Researcher: The target is a nucleotidyl transferase of the AbiEii/AbiGii toxin family: MISIDELNEVKNRRKTNLYYEEKEYLQYIFLNALSKFADNFVFKGGTCLRICYGLERASEDLDFSTGLSLKKIIGIIDQCLKDFALLNVNCNVYSKKEYQGNLRIEARFEGPLFNGNPSSTNTLKLDFNKRKVKNEVARVIPQLFSDVPAFTIVALDDKEILVEKIRALINRGQPRDLYDVWVLLNNSVILDKKLLSAKLKEEKSKLENIKIPSKEAYTRDLKELLHYLPSYEQVKDYVLGKIVYPAKK

The starting nanobody, numbered sequentially along its chain, is: EVQLVESGGRLVRTGGSLRLSCAASGFTFSIYTIGWFRQAPGKEREVVAAILRNPGYAWHADSVKGRFTISRDNAKNTVYLQMNSLKPEDTAVYYCAAIELLQEDIDETGYWGQGTQVTVSS

Modeller: Every structure and outcome here is a computed prediction, with no measurement behind it.

Researcher: In the first round, would R53A/L101V be a step backward for this binder?

Modeller: Yes, predicted binding worsens. In the parent sequence, our best so far, CDR2's R53 rests against target E208 and hydrogen-bonds to N209. CDR3's L101 packs against target L207, E208, I243 and V244, with a backbone hydrogen bond to E208. The variant cannot be placed reliably. Shorter side chains probably give up contact, but the blame can't be divided.

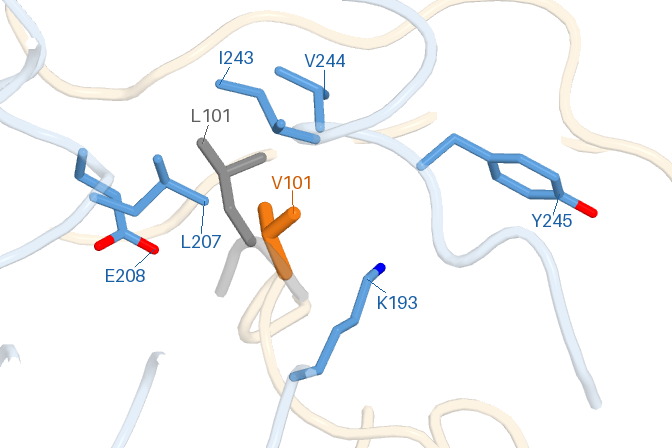
L101V near target L207, E208, I243 and V244, with the old side chain gray, the new one orange and target residues blue. Each close-up shows one of several predicted models, with close polar atoms joined by dashes; the text follows the consensus of the predictions, so the two can differ.

Researcher: Is Y57Q/L101G bad news for binding?

Modeller: Yes, predicted binding suffers badly. CDR2's Y57 lies against target I212 and hydrogen-bonds to its backbone. No dependable pose emerges once both that ring and the binder's L101 side chain are gone, plausibly because too little hydrophobic surface remains.

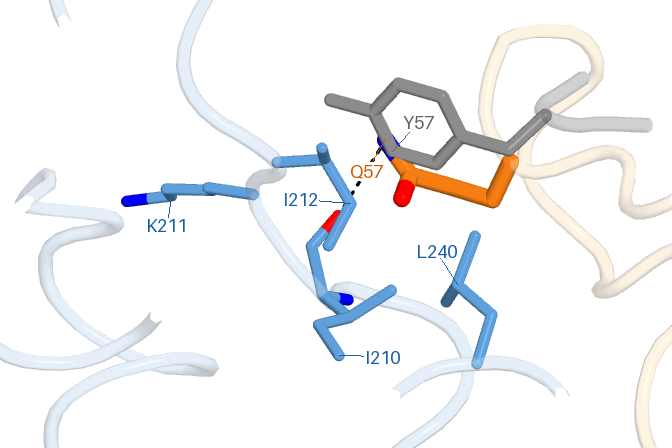
Y57Q beside target I210, K211, I212 and L240.

Researcher: Would you keep the E100W variant or drop it?

Modeller: Drop it; modelled binding falls sharply. CDR3's E100 only grazes target K206 and E208, so lost contacts hardly explain this. Tryptophan may crowd that charged spot or distort CDR3, though its placement is uncertain.

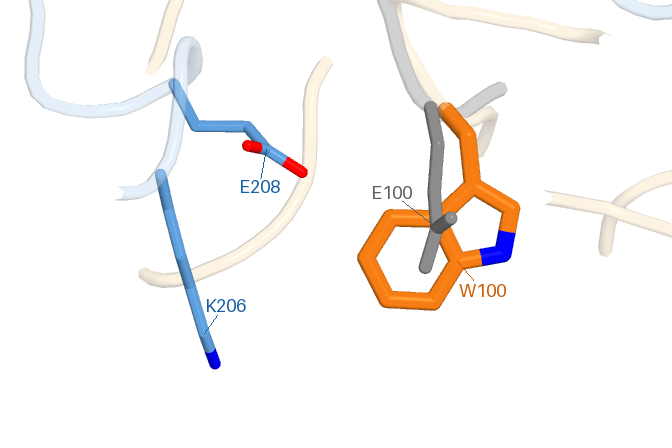
E100W beside target K206 and E208.

Researcher: Would W59Y be a step backward?

Modeller: Yes, binding is expected to weaken. CDR2's W59 covers target helix residues D237, L240 and G241, and hydrogen-bonds to the D237 backbone. The variant has no trustworthy pose. Tyrosine is still aromatic, but probably cannot match the indole's breadth and hydrogen-bond geometry.

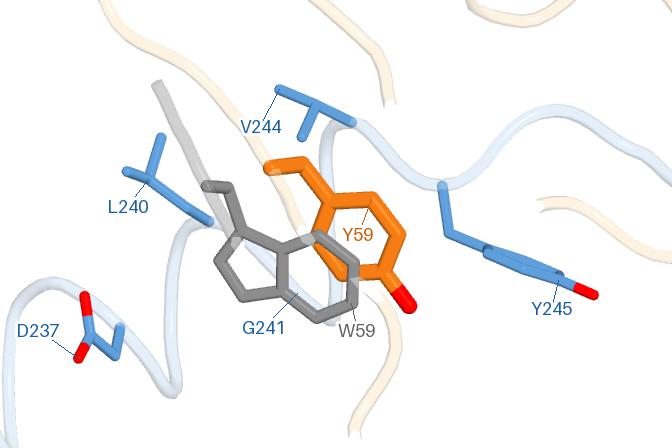
W59Y with target D237, L240, G241 and V244.

Researcher: Is T33S/Y57T bad news?

Modeller: Yes, computed binding is far worse, with no clear docking arrangement. CDR1's T33 merely brushes target E208, so I suspect the loss of the binder's Y57 ring from target I212, although this pair doesn't isolate it.

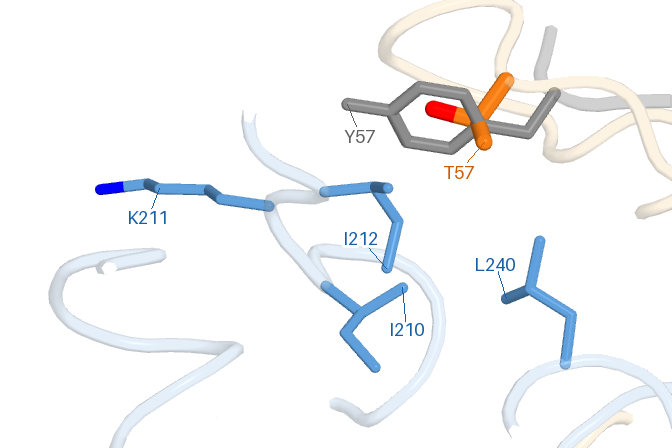
Y57T near target I210, K211, I212 and L240.

Researcher: Keep or drop Y57K?

Modeller: Drop it; predicted binding suffers greatly, and the pose becomes uncertain. Here the binder's Y57 changes alone. Lysine is long, but a flexible, charged chain seems a poor substitute for a flat ring against target I212.

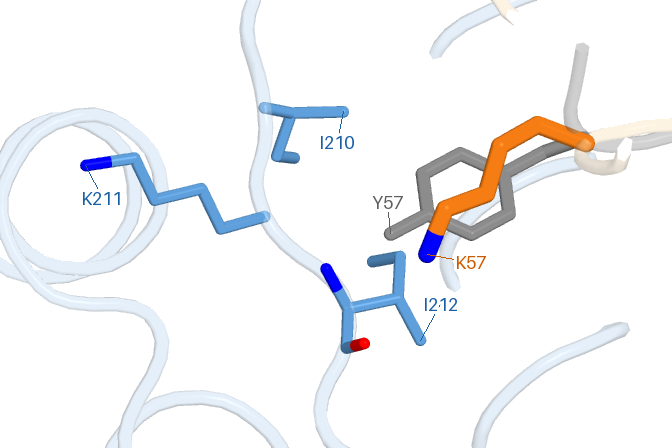
Y57K laid onto the parent's pose, beside target I210, K211 and I212.

Researcher: Would T33N/W59D set the binder back?

Modeller: Yes, a long way in the predictions, leaving no convincing pose. Aspartate would strip the binder's aromatic cover from target L240 and G241 and bring negative charge near target D237. That seems the likely cause, but T33N may contribute.

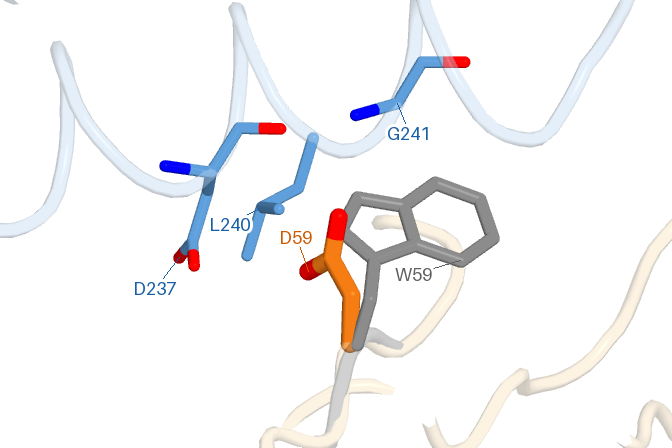
W59D laid onto the parent's pose, beside target D237, L240 and G241.

Researcher: Is G56D/L102D bad news for binding?

Modeller: No, good news: predicted binding rises, and this becomes the parent sequence. CDR2's G56 has no steady contact, whereas D56 makes a backbone hydrogen bond with target K236. In CDR3, L102 packs against target K193, L196 and L207, while D102 only skims that area. Target K193 gains packing from binder E104 and a backbone hydrogen bond with binder L101, though binder D62 ends up near the like-charged target D237. This round alone can't credit either mutation.

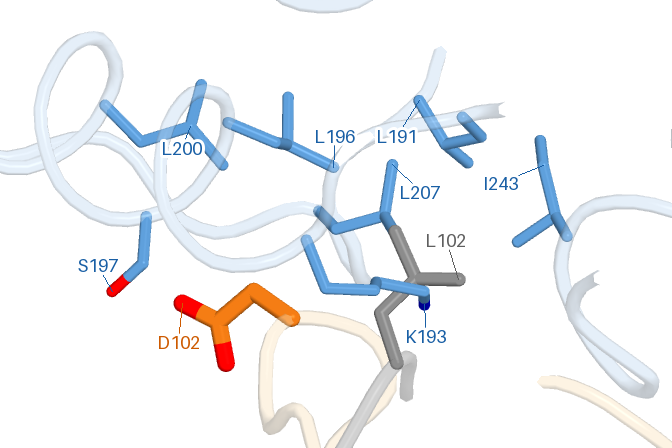
L102D among target K193, L196, S197, L200 and L207.

Researcher: Would you keep Y57G on that new parent?

Modeller: Drop it; modelled binding is much weaker, and no settled pose appears. Glycine leaves no side chain to meet target I212. Together with the lysine, glutamine and threonine variants, this suggests the binder relies on that tyrosine.

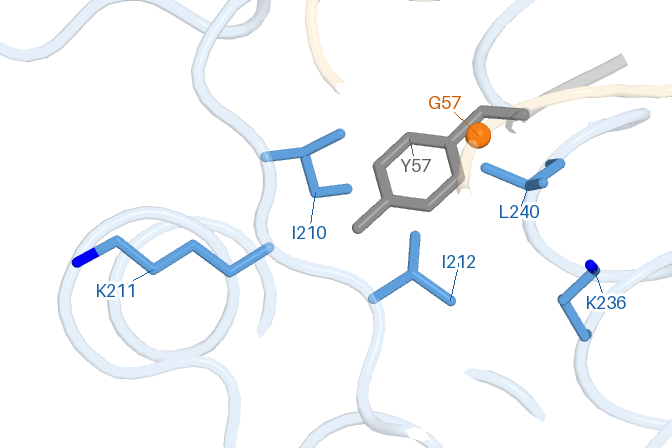
Y57G near target I210, I212, K236 and L240.

Researcher: Would E104Q be a step backward?

Modeller: No, more like standing still for predicted binding, so the parent sequence stays. CDR3's E104 leans on target K193 and K194, while Q104 keeps only K193. The negative charge appears dispensable in this background, despite the neighbouring lysines.

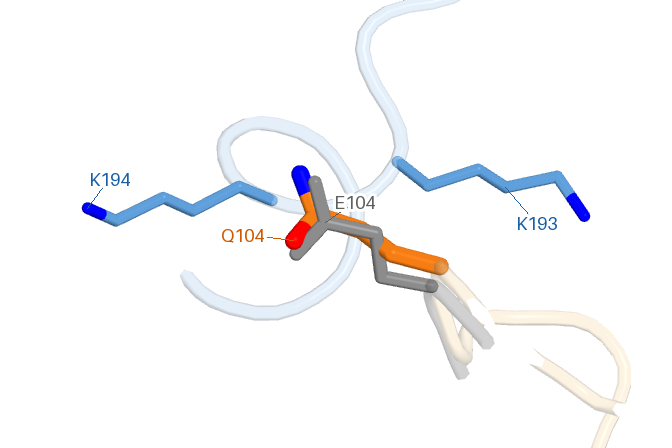
E104Q beside target K193 and K194.

Researcher: Does R53L spell bad news?

Modeller: Yes, computed binding suffers. The binder's R53 hydrogen-bonds to target N209, which leucine's side chain cannot do, and L53 finds no steady partner. Elsewhere, binder L52 loses contact with target L240, and binder W59 with target D237. There are gains too, including hydrogen bonds from binder T33 to target E208 and binder D102 to target S197, but apparently they don't compensate.

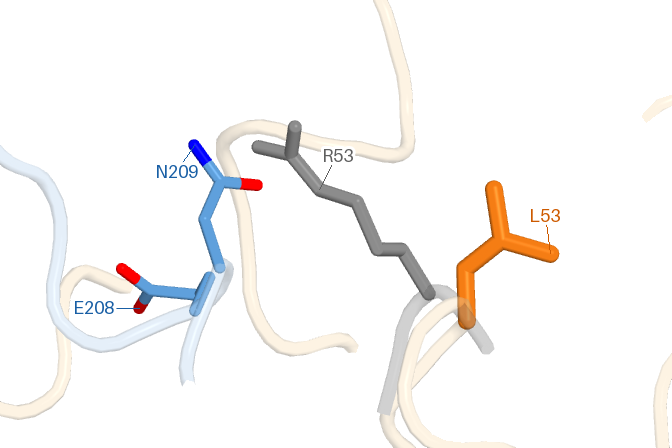
R53L beside target E208 and N209.

Researcher: Would you keep or drop D102L, which restores the starting residue?

Modeller: Keep it; predicted binding improves, making this the parent sequence. Where aspartate makes glancing contact, the binder's L102 nestles against target K193, L196, S197 and L207. Covering this partly hydrophobic patch seems to outweigh losing binder L101's hydrogen bond to target K193 and binder E104's packing against target K193 and K194. Only G56D now differs from the start, so it evidently accounts for the earlier pair's gain.

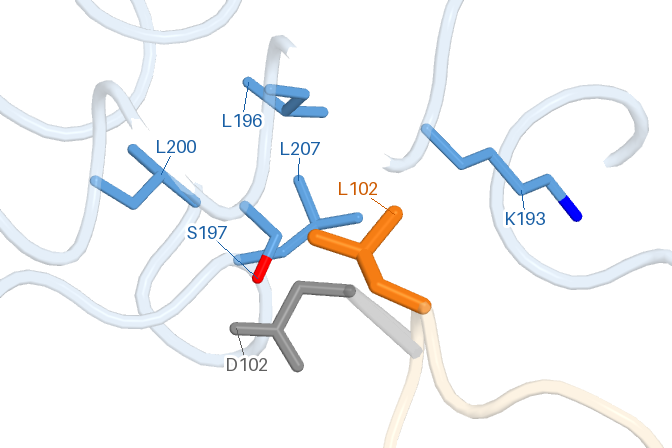
D102L among target K193, L196, S197, L200 and L207.

Researcher: Would I106W be a step backward?

Modeller: Yes, a large one for expected binding. CDR3's I106 rests on target P246 in the starting design, but only brushes target K248 in this parent. So light a contact doesn't explain the result. Tryptophan may simply be too bulky, but there is no reliable pose to check.

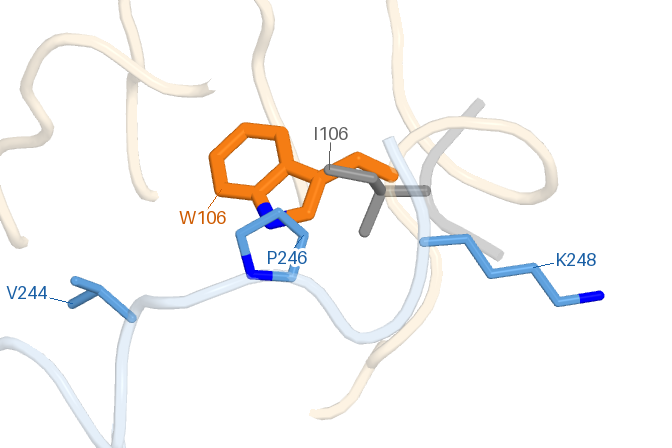
I106W laid onto the parent's pose, near target V244, P246 and K248.

Researcher: Is E100D/L101V bad news?

Modeller: Yes, predicted binding declines. The binder's E100 grazes target E208, whereas D100 brings its negative charge close to that glutamate. Binder V101 still meets target L207 and V244 and gains a backbone hydrogen bond to K193, but loses leucine's packing and backbone bond with E208. Repulsion, shorter reach or both could be responsible.

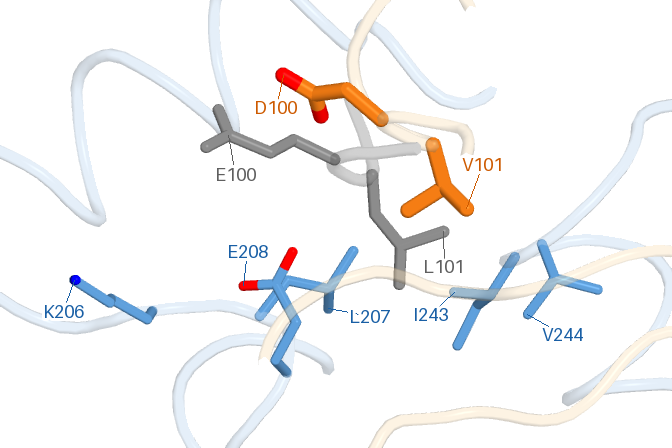
E100D/L101V near target K206, L207, E208 and V244.

Researcher: Keep or drop I99F?

Modeller: Keep it; modelled binding improves, and it joins the parent sequence. CDR3's I99 lightly touches target E208, and F99 also just reaches target V244. The ring may fill spare space or steady CDR3, though such faint contacts leave the reason open.

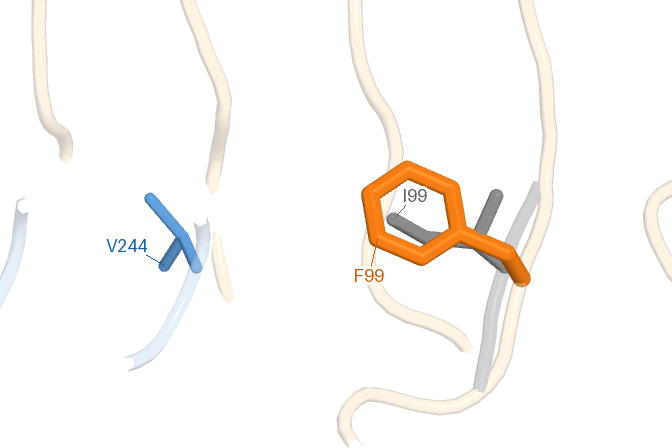
I99F beside target V244.

Researcher: Would L101F be a step backward?

Modeller: Yes, predicted binding worsens greatly, and the binder's placement becomes doubtful. Its L101 fits against target L207, E208 and V244, with a backbone hydrogen bond to E208. Phenylalanine is also hydrophobic, so shape is the likelier problem. The valine and glycine variants are consistent with a leucine-sized space, although each carries another mutation.

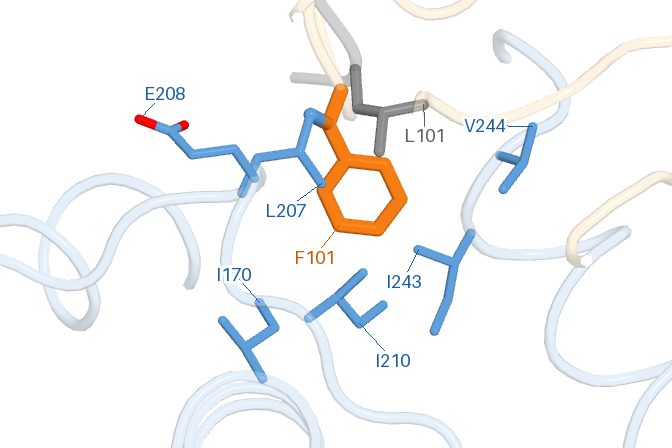
L101F among target L207, E208, I210, I243 and V244.

Researcher: Which design ranks best overall?

Modeller: The G56D/I99F variant, predicted to bind far better than the start, with moderate confidence in its interface: EVQLVESGGRLVRTGGSLRLSCAASGFTFSIYTIGWFRQAPGKEREVVAAILRNPDYAWHADSVKGRFTISRDNAKNTVYLQMNSLKPEDTAVYYCAAFELLQEDIDETGYWGQGTQVTVSS

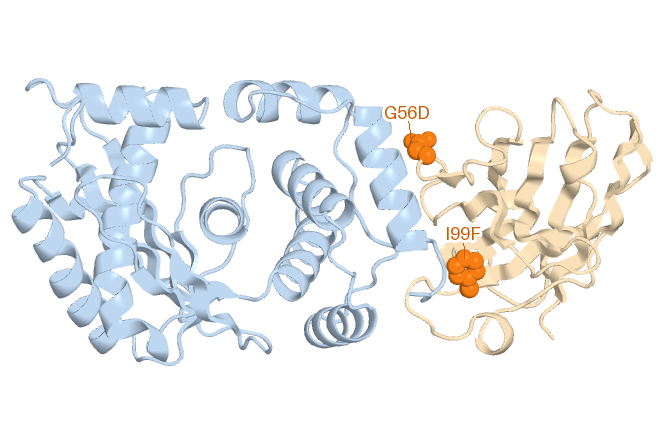
The final complex, with the target pale blue, the binder pale orange and the G56D/I99F side chains as orange spheres.

Researcher: So what does this target want from a binder?

Modeller: The predictions favor aromatic CDR2 residues: Y57 against target I210, I212 and L240, hydrogen-bonded to the I212 backbone, and W59 across target L240, G241 and V244. In CDR3 they favor leucines, with L101 between target L207 and V244, and L102 against target L196 and L207.

Around those, they favor binder R53 hydrogen-bonding to target N209, plus aspartate at binder position 56 and phenylalanine at 99, though neither is a prominent contact in the final model. Binder K65, E100 and E104 form modelled salt bridges with target D237, K206 and K194 respectively, but glutamine does about as well at 104 in an earlier parent.

The predictions argue against replacing the binder's Y57 or W59, putting leucine at 53 or aspartate at 102, resizing L101, or introducing tryptophan at 100 or 106.